The target is Halobacterial output domain-containing protein, from an unclassified Halorubrum.

Target sequence: MTGSPDASERYDWDEVSPSVAVIETVASIDERSVTALPPLSRSVDPDALDELVRSGATTTAPTTAIDRIVVSFRYARYEVVVTGSGTVTVDEARA

Starting minibinder: SPMIEELIKLLDQGDVEGIRKIISENPSLHLDERGLTIEVPPPKKLSDSAVVSIVRLFKFVMN

Backbone model:
Amino acid sequence: MTGSPDASERYDWDEVSPSVAVIETVASIDERSVTALPPLSRSVDPDALDELVRSGATTTAPTTAIDRIVVSFRYARYEVVVTGSGTVTVDEARA
Amino acid sequence: SPMIEELIKLLDQGDVEGIRKIISENPSLHLDERGLTIEVPPPKKLSDSAVVSIVRLFKFVMN
């Protein structure tokens, strides 16, 4: 076990966009509130994130790592991992 | 990152097949100073729009 993330949520990419899911997951653990979060567009291209991650969601049976999309990036003081299978994980970024 | 810069050049030229070739040879792409890492399945399983989006993500953070 590499340690527990500060937050981990599962989403259905048919129901919510990956960019929205990132904001919601980070907001769930940011003690200073959502109003203190910078816009996601300062960190990543949210439309490109959505397009890429959703393309993996159309795979009906991702059974191996080679069939999955994984995007990791820095957002605010956090490191965020988003997968095509529906997972968003958030940890505080190390300095 | 010379590899990421080449990908961006190929995107600007519209050379999606050139992008697929590089990604097929390097399925884990990263730009460490921005914390950006993208791991993808073999690019023959990716749509053109997904391939383009990979490069757009890197291009965005390099600006």
């Amino acid at each position: 076990m590499t340690g527990s993330p500060d937050a981990s949520e599962r989403y259905d990419w048919d129901e919510v966009s990956p960019s929205v899911a990132v904001i919601e997951t980070v907001a769930s653990i940011d003690e200073r509130s959502v109003t203190a979060l910078p816009p996601l567009s300062r960190s990543v291209d949210p439309d490109a994130l959505d397009e890429l991650v959703r393309s993996g969601a159309t795979t009906t049976a991702p059974t191996t790592a080679i069939d999955r999309i994984v995007v990791s990036f820095r957002y605010a003081r956090y490191e965020v991992v988003v997968t095509g299978s529906g997972t968003v994980t958030v940890d505080e970024a190390r300095a | 990152s010379p590899m990421i810069e080449e990908l961006i050049k190929l995107l600007d030229q519209g050379d999606v097949e050139g992008i697929r070739k590089i990604i097929s040879e390097n399925p884990s792409l990263h730009l460490d100073e921005r914390g950006l890492t993208i791991e993808v399945p073999p690019p023959k399983k990716l749509s053109d729009s997904a391939v383009v989006s990979i490069v757009r993500l890197f291009k965005f953070v390099m600006n």

None of these binders has been made or assayed; all structures and binding effects are predictions.

## Mutant 1: position 34

The swap p.Arg34Lys changes a binder loop residue that only grazes target Arg74. Bottom line: improved predicted binding, and this mutant becomes the baseline. Lys34 has no lasting contact with the target, while elsewhere binder Phe60 gains contact with target Ser43. The contacts at position 34 do not explain the gain.

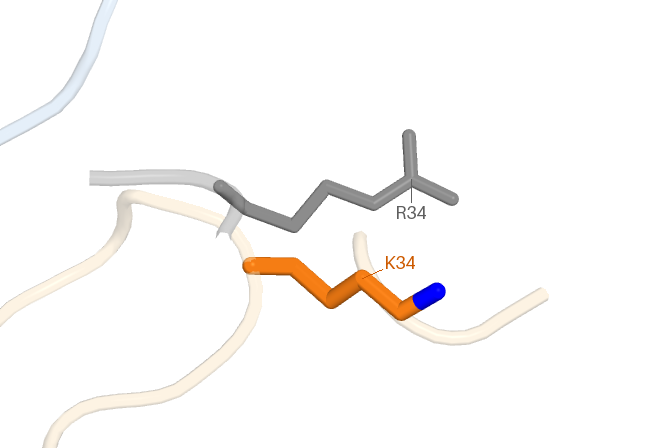
The p.Arg34Lys site, with the old side chain gray and the new one orange; target residues, blue in close-ups, are too distant to appear here. Dashes in these pictures mark polar contacts in a single prediction; only those that persist from model to model count as bonds in the text.

## Mutant 2: position 60

In binder helix 3, p.Phe60Glu replaces a ring that lies against target Ser41, Ser43, Val44 and Asp45. The mutant is predicted to bind far more loosely than the baseline and is dropped. It cannot be placed reliably on the target. A charged carboxylate is probably a poor substitute for a broad nonpolar ring, especially beside the target's acidic Asp45.

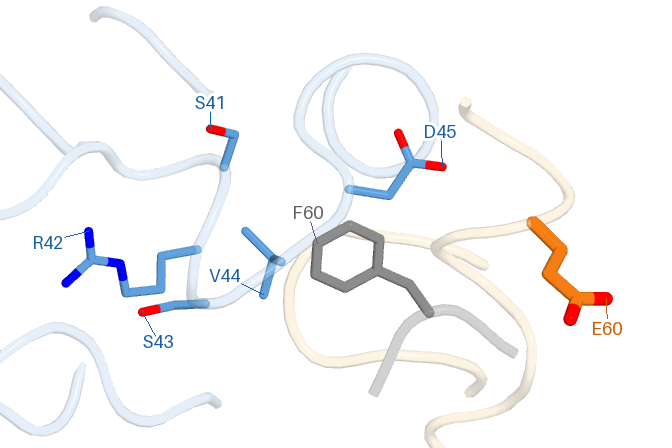
The p.Phe60Glu mutant laid onto the baseline pose, beside target residues Ser41 to Asp45.

## Mutant 3: positions 38 and 54

This mutant combines p.Ile38Tyr in binder strand 2 with p.Ile54Val in helix 3. Both isoleucines touch target Leu52, and Ile38 also meets target Val71. With these swaps, the modelled binder appears to bind much less tightly, so the baseline stays. Both new residues still reach Leu52, but Tyr38 loses Val71. The bulkier, more polar tyrosine may fit this aliphatic patch badly, or valine may fill it less well; the effects are not separated.

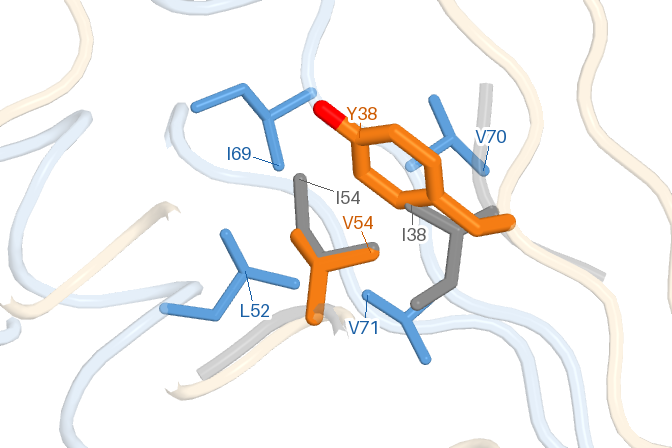
The swaps p.Ile38Tyr and p.Ile54Val, with target Leu52, Ile69, Val70 and Val71.

## Mutant 4: positions 36 and 54

Here p.Leu36Trp accompanies p.Ile54Leu. Binder Leu36, in strand 2, brushes target Val71, Ser72 and Phe73, while binder Ile54 rests on target Leu52. Computed for the pair: much weaker binding, and neither swap is kept. Trp36 presses against target Val44, Val71 and Phe73. Target Leu52 stays in contact with binder Leu54 but exchanges binder Ile38 for Val40. The added contacts may come at the cost of the existing fit, though either swap could be responsible.

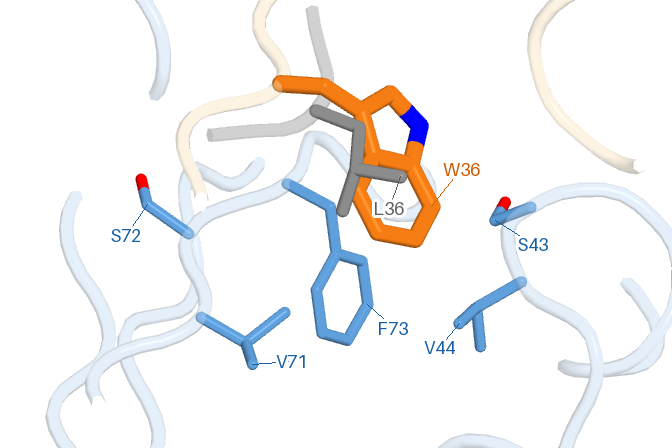
The p.Leu36Trp site, with target Ser43, Val44, Val71, Ser72 and Phe73.

## Mutant 5: positions 57 and 60

Helix 3 receives p.Leu57Ile and p.Phe60Trp. Binder Leu57 touches target Ala48 and Leu49, and binder Phe60 covers target Ser41, Ser43, Val44 and Asp45. The pair is evaluated for its predicted effect on binding, and the call is neutral, leaving the baseline in place. Ile57 meets target Ala48 and Leu52. Trp60 loses target Ser43 but keeps the other contacts and hydrogen-bonds to the backbone of target Ser41. Preserving aliphatic and aromatic character seems tolerable, although opposing effects could be cancelling.

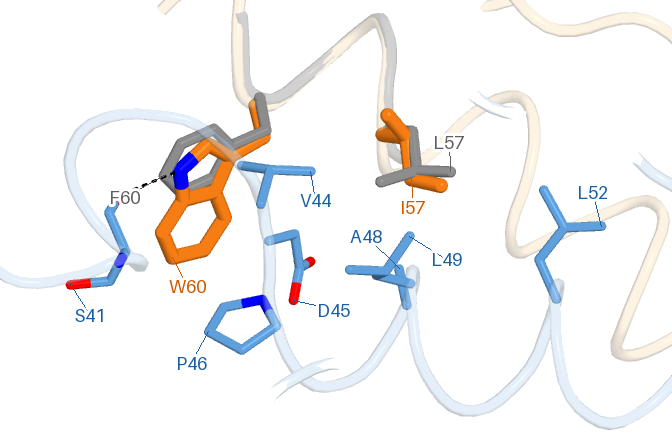
The swaps p.Leu57Ile and p.Phe60Trp, with target residues including Ser41, Val44, Asp45, Ala48 and Leu52.

## Mutant 6: positions 41 and 45

The swaps p.Pro41Arg and p.Lys45Glu fall in the binder loop after strand 2. In the baseline, Pro41 leans on target Arg68, and Lys45 has no persistent target partner. Bottom line on the pair: improved predicted binding, and both swaps enter the baseline.

Binder Arg41 makes a backbone-to-backbone hydrogen bond with target Arg68, and binder Glu45 forms a salt bridge with the same residue. Elsewhere, binder Phe60 loses target Ser41. Replacing proline supplies a backbone NH and may extend the strand pairing, while the charge reversal plausibly suits the target's positive arginine. Neither swap can be credited alone.

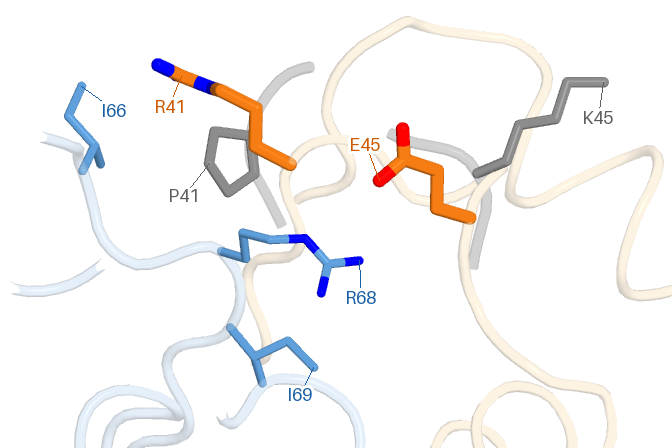
The swaps p.Pro41Arg and p.Lys45Glu, with target Ile66, Arg68 and Ile69.

## Mutant 7: position 57

The swap p.Leu57Val shortens a binder side chain that now contacts target Ala48, Leu49 and Leu52. With it, the binder is expected to bind less tightly, so leucine stays. Val57 reaches only Ala48. Binder Ser49 also loses its packing against target Glu51, and binder Phe60 trades target Arg42 for Ser41. Valine is probably too short to reach the two target leucines.

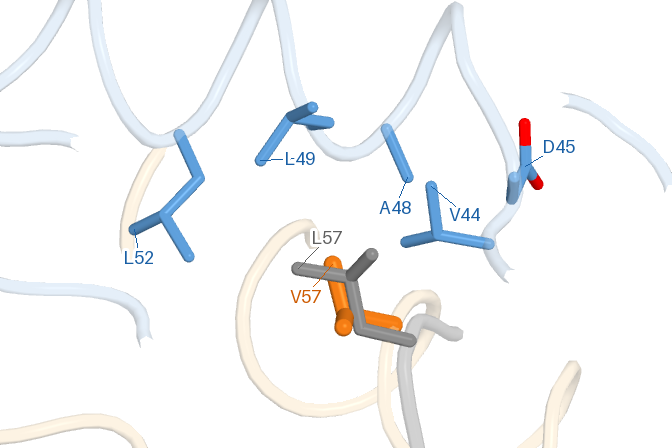
The p.Leu57Val site, with target Val44, Asp45, Ala48, Leu49 and Leu52.

## Mutant 8: positions 36 and 45

This mutant pairs p.Leu36Thr with p.Glu45Ser. Binder Leu36 lightly contacts target Val71 to Phe73, and binder Glu45 holds the salt bridge to target Arg68. Predicted binding is far looser than the baseline's, and both swaps are discarded.

Neither new residue keeps a stable target contact, and the binder shifts. Target Ser72 now pairs with the backbone of binder Glu39 instead of Thr37, and binder Ile38 leaves target Leu52 and Val71 for Phe73. This looks like a slip in strand register. Leu36 may help hold the alignment, though the missing salt bridge could also contribute.

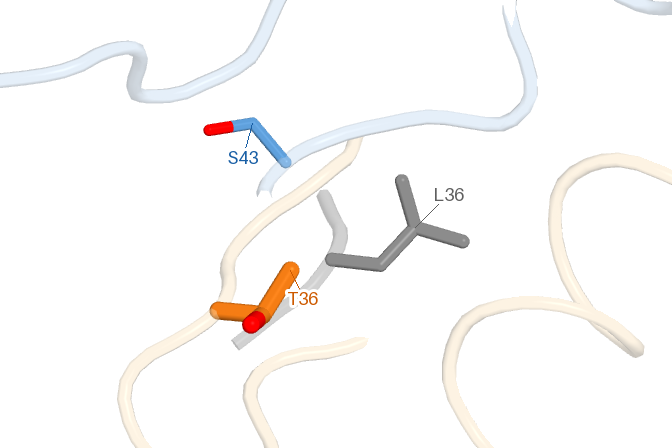
The p.Leu36Thr site near target Ser43, with the baseline binder laid onto the new pose.

## Mutant 9: positions 41 and 53

The swaps are p.Arg41Asp and p.Ser53Trp. Binder Arg41 pairs with the backbone of target Arg68, and binder Ser53, in helix 3, sits against target Ala48, Glu51 and Leu52. Computed for this mutant: weaker binding, so the baseline stands. Both new residues retain those contacts, but binder Ser49 loses its hydrogen bond and packing with target Glu51, and binder Phe60 trades target Arg42 for Ser41. Tryptophan may crowd the facing helices, although an effect of the aspartate cannot be excluded.

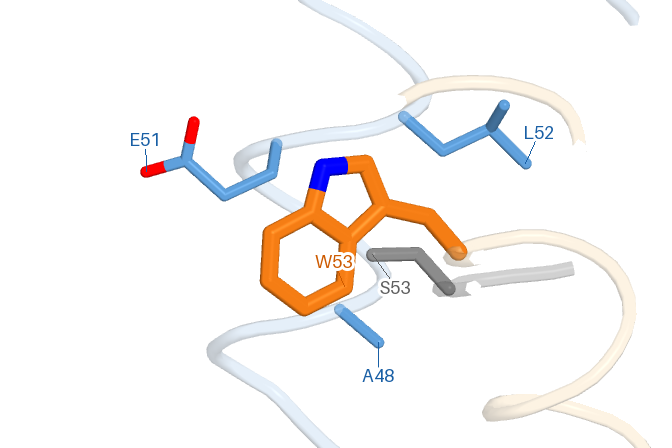
The p.Ser53Trp site, with target Ala48, Glu51 and Leu52.

## Mutant 10: positions 50 and 60

Helix 3 takes p.Ala50Phe and p.Phe60Leu. Binder Ala50 just reaches target Leu52 and Ser55, while binder Phe60 spans target Arg42 to Asp45. The call on predicted binding is unfavorable, and neither swap carries forward. Phe50 engages target Leu52, Ser55, Gly56 and Ile69, but Leu60 keeps only target Val44. One reading is that the new packing cannot make up for losing the ring at position 60.

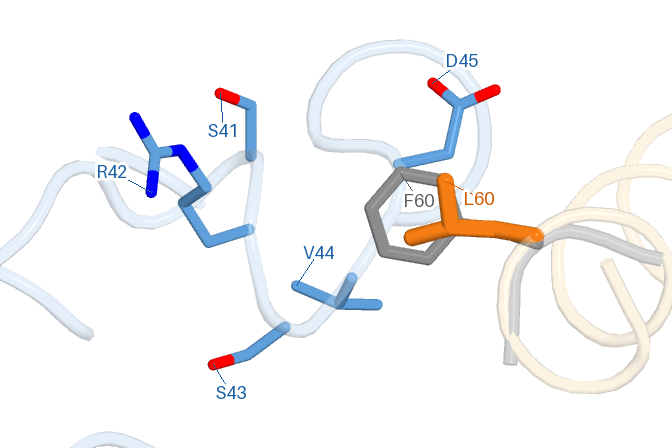
The p.Phe60Leu site, with target residues Ser41 to Asp45.

## Mutant 11: position 57

The swap p.Leu57Tyr puts a phenol ring where the binder's leucine meets target Ala48, Leu49 and Leu52. Bottom line: much poorer predicted binding, and the baseline is unchanged. Tyr57 keeps Ala48 and Leu49 and adds target Val44 and Val71, but gives up Leu52. Binder Ser49 and Arg56 lose their packing against target Glu51 and Ala48, respectively. Together with the valine and isoleucine mutants, this suggests a site suited to a nonpolar side chain of about leucine's size.

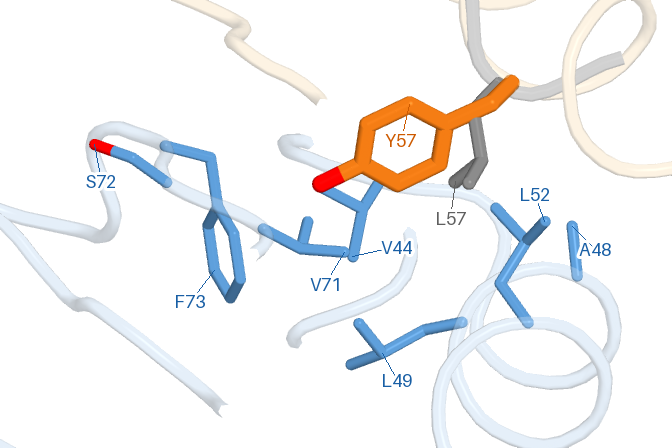
The p.Leu57Tyr site, with target residues including Val44, Ala48, Leu49, Leu52 and Val71.

## Mutant 12: position 46

The swap p.Leu46Arg alters a binder loop residue in glancing contact with target Ser55 and Ile69. The mutant is expected to be a far looser binder than the baseline and is set aside. No dependable bound arrangement emerges. Such light contacts do not explain so large a loss; leucine may support the binder's own loop, or arginine may be hard to accommodate here.

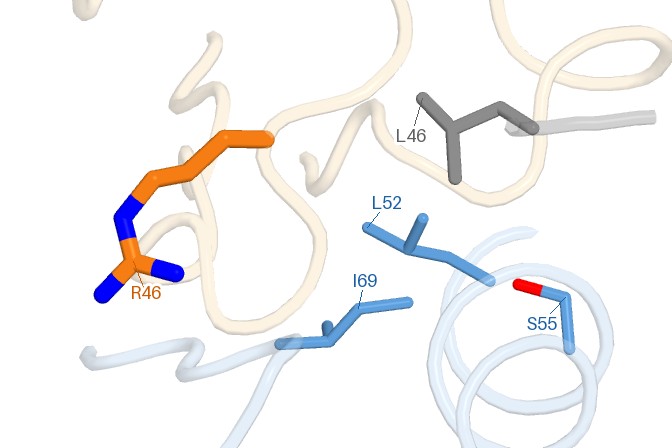
The p.Leu46Arg mutant laid onto the baseline pose, with target Leu52, Ser55 and Ile69.

## Mutant 13: position 40

In binder strand 2, p.Val40Glu replaces a valine resting on target Ile69. With this swap, the modelled binder appears to bind less tightly, so valine stays. Glu40 only skims target Arg68 and Ile69. Binder Leu57 also loses target Leu52, and binder Phe60 loses target Arg42. The charge likely spoils a nonpolar contact without gaining a salt bridge in return.

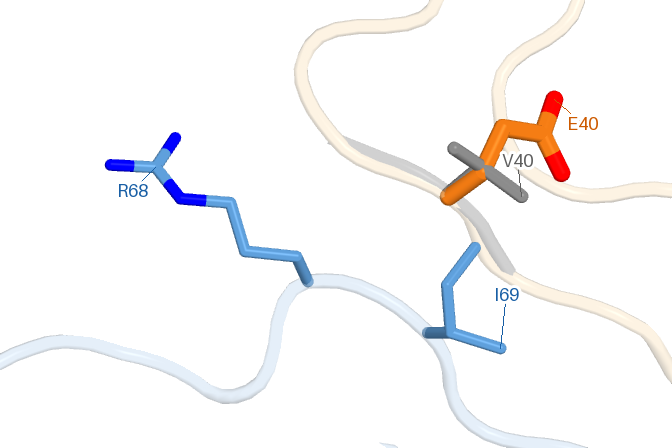
The p.Val40Glu site, with target Arg68 and Ile69.

## Mutant 14: positions 46 and 60

Here p.Leu46Arg is combined with p.Phe60Met. Binder Leu46 grazes target Ser55 and Ile69, and binder Phe60 covers target Arg42 to Asp45. Computed for the pair: much weaker binding, and neither swap is adopted. The binder's placement is too uncertain to assign contacts. Since p.Leu46Arg alone has a similar result, this says little about methionine.

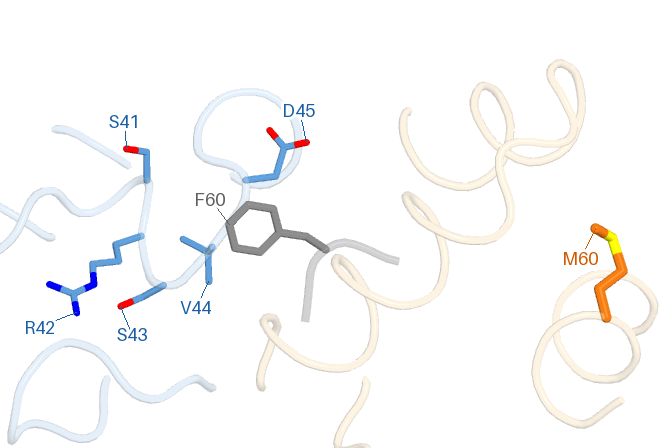
The p.Phe60Met site, with the mutant laid onto the baseline pose beside target Ser41 to Asp45.

## Mutant 15: positions 36 and 60

This mutant carries p.Leu36Gly and p.Phe60Tyr. Binder Leu36 brushes target Val71 to Phe73, and binder Phe60 lies along target Arg42 to Asp45. Evaluated for its effect on binding, the pair is predicted to be unfavorable, so the baseline holds.

Gly36 has no lasting target contact. Tyr60 touches target Ser41, Val44 and Asp45 and hydrogen-bonds to the Ser41 backbone. The pose shifts again: binder Glu39 moves from target Val70 to Ser72, and binder Thr37 from target Ser72 to Arg74. Both mutants that shrink position 36 show this slip, which points to that position, though neither isolates it.

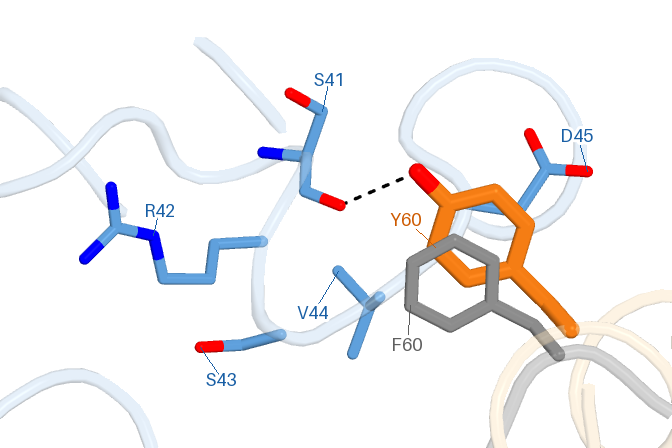
The p.Phe60Tyr site, with target residues Ser41 to Asp45.

## Mutant 16: position 37

The swap p.Thr37Val exchanges a hydroxyl for a methyl in binder strand 2, where Thr37 shares a backbone hydrogen bond with target Ser72. Bottom line: poorer predicted binding, and threonine is retained. Val37 makes the same bond, so the contacts leave the loss unexplained.

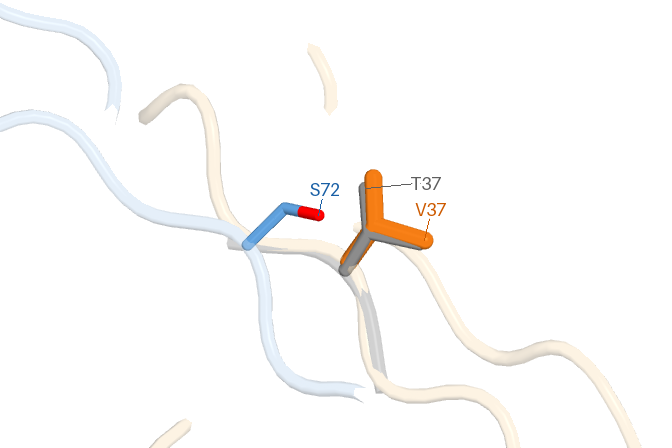
The p.Thr37Val site, with target Ser72.

## Final design

The best design is mutant 6, carrying p.Arg34Lys, p.Pro41Arg and p.Lys45Glu. It is predicted to bind far better than the starting minibinder, and its interface is modelled with confidence.

Final sequence: SPMIEELIKLLDQGDVEGIRKIISENPSLHLDEKGLTIEVRPPKELSDSAVVSIVRLFKFVMN

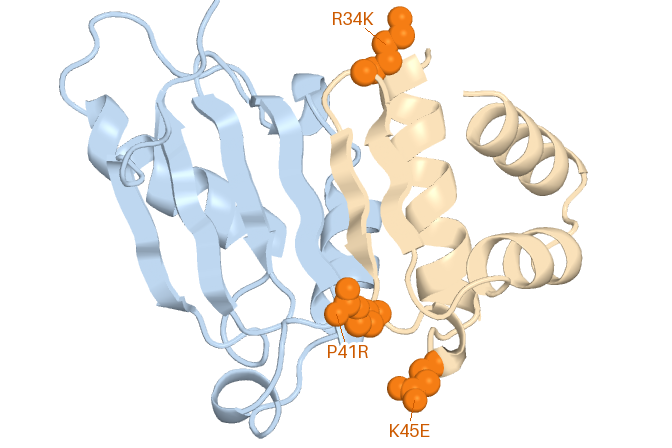
The final complex, with the target pale blue, the binder pale orange, and the side chains from p.Arg34Lys, p.Pro41Arg and p.Lys45Glu as orange spheres.

## What the target wants

The predictions favor a binder whose backbone at positions 37, 39 and 41 pairs with target Ser72, Val70 and Arg68. They prefer threonine at 37 and, as a pair, arginine at 41 with glutamate at 45, which complements the charge of target Arg68. Aliphatic binder residues Ile38, Val40, Ile54 and Leu57 cover the nonpolar surface around target Leu49, Leu52, Ile69 and Val71. Position 60 appears to want an aromatic ring over target Val44 and Asp45. Binder Ser49 and Arg56 supply polar contacts to target Glu51 and Asp45, though neither is varied.

The predictions disfavor glutamate at binder positions 40 and 60, arginine at 46, and either a shorter or a much bulkier side chain at 57. Less directly, the double mutants argue for keeping leucine at 36 and a small residue at 53, and against adding bulk simply to gain contacts.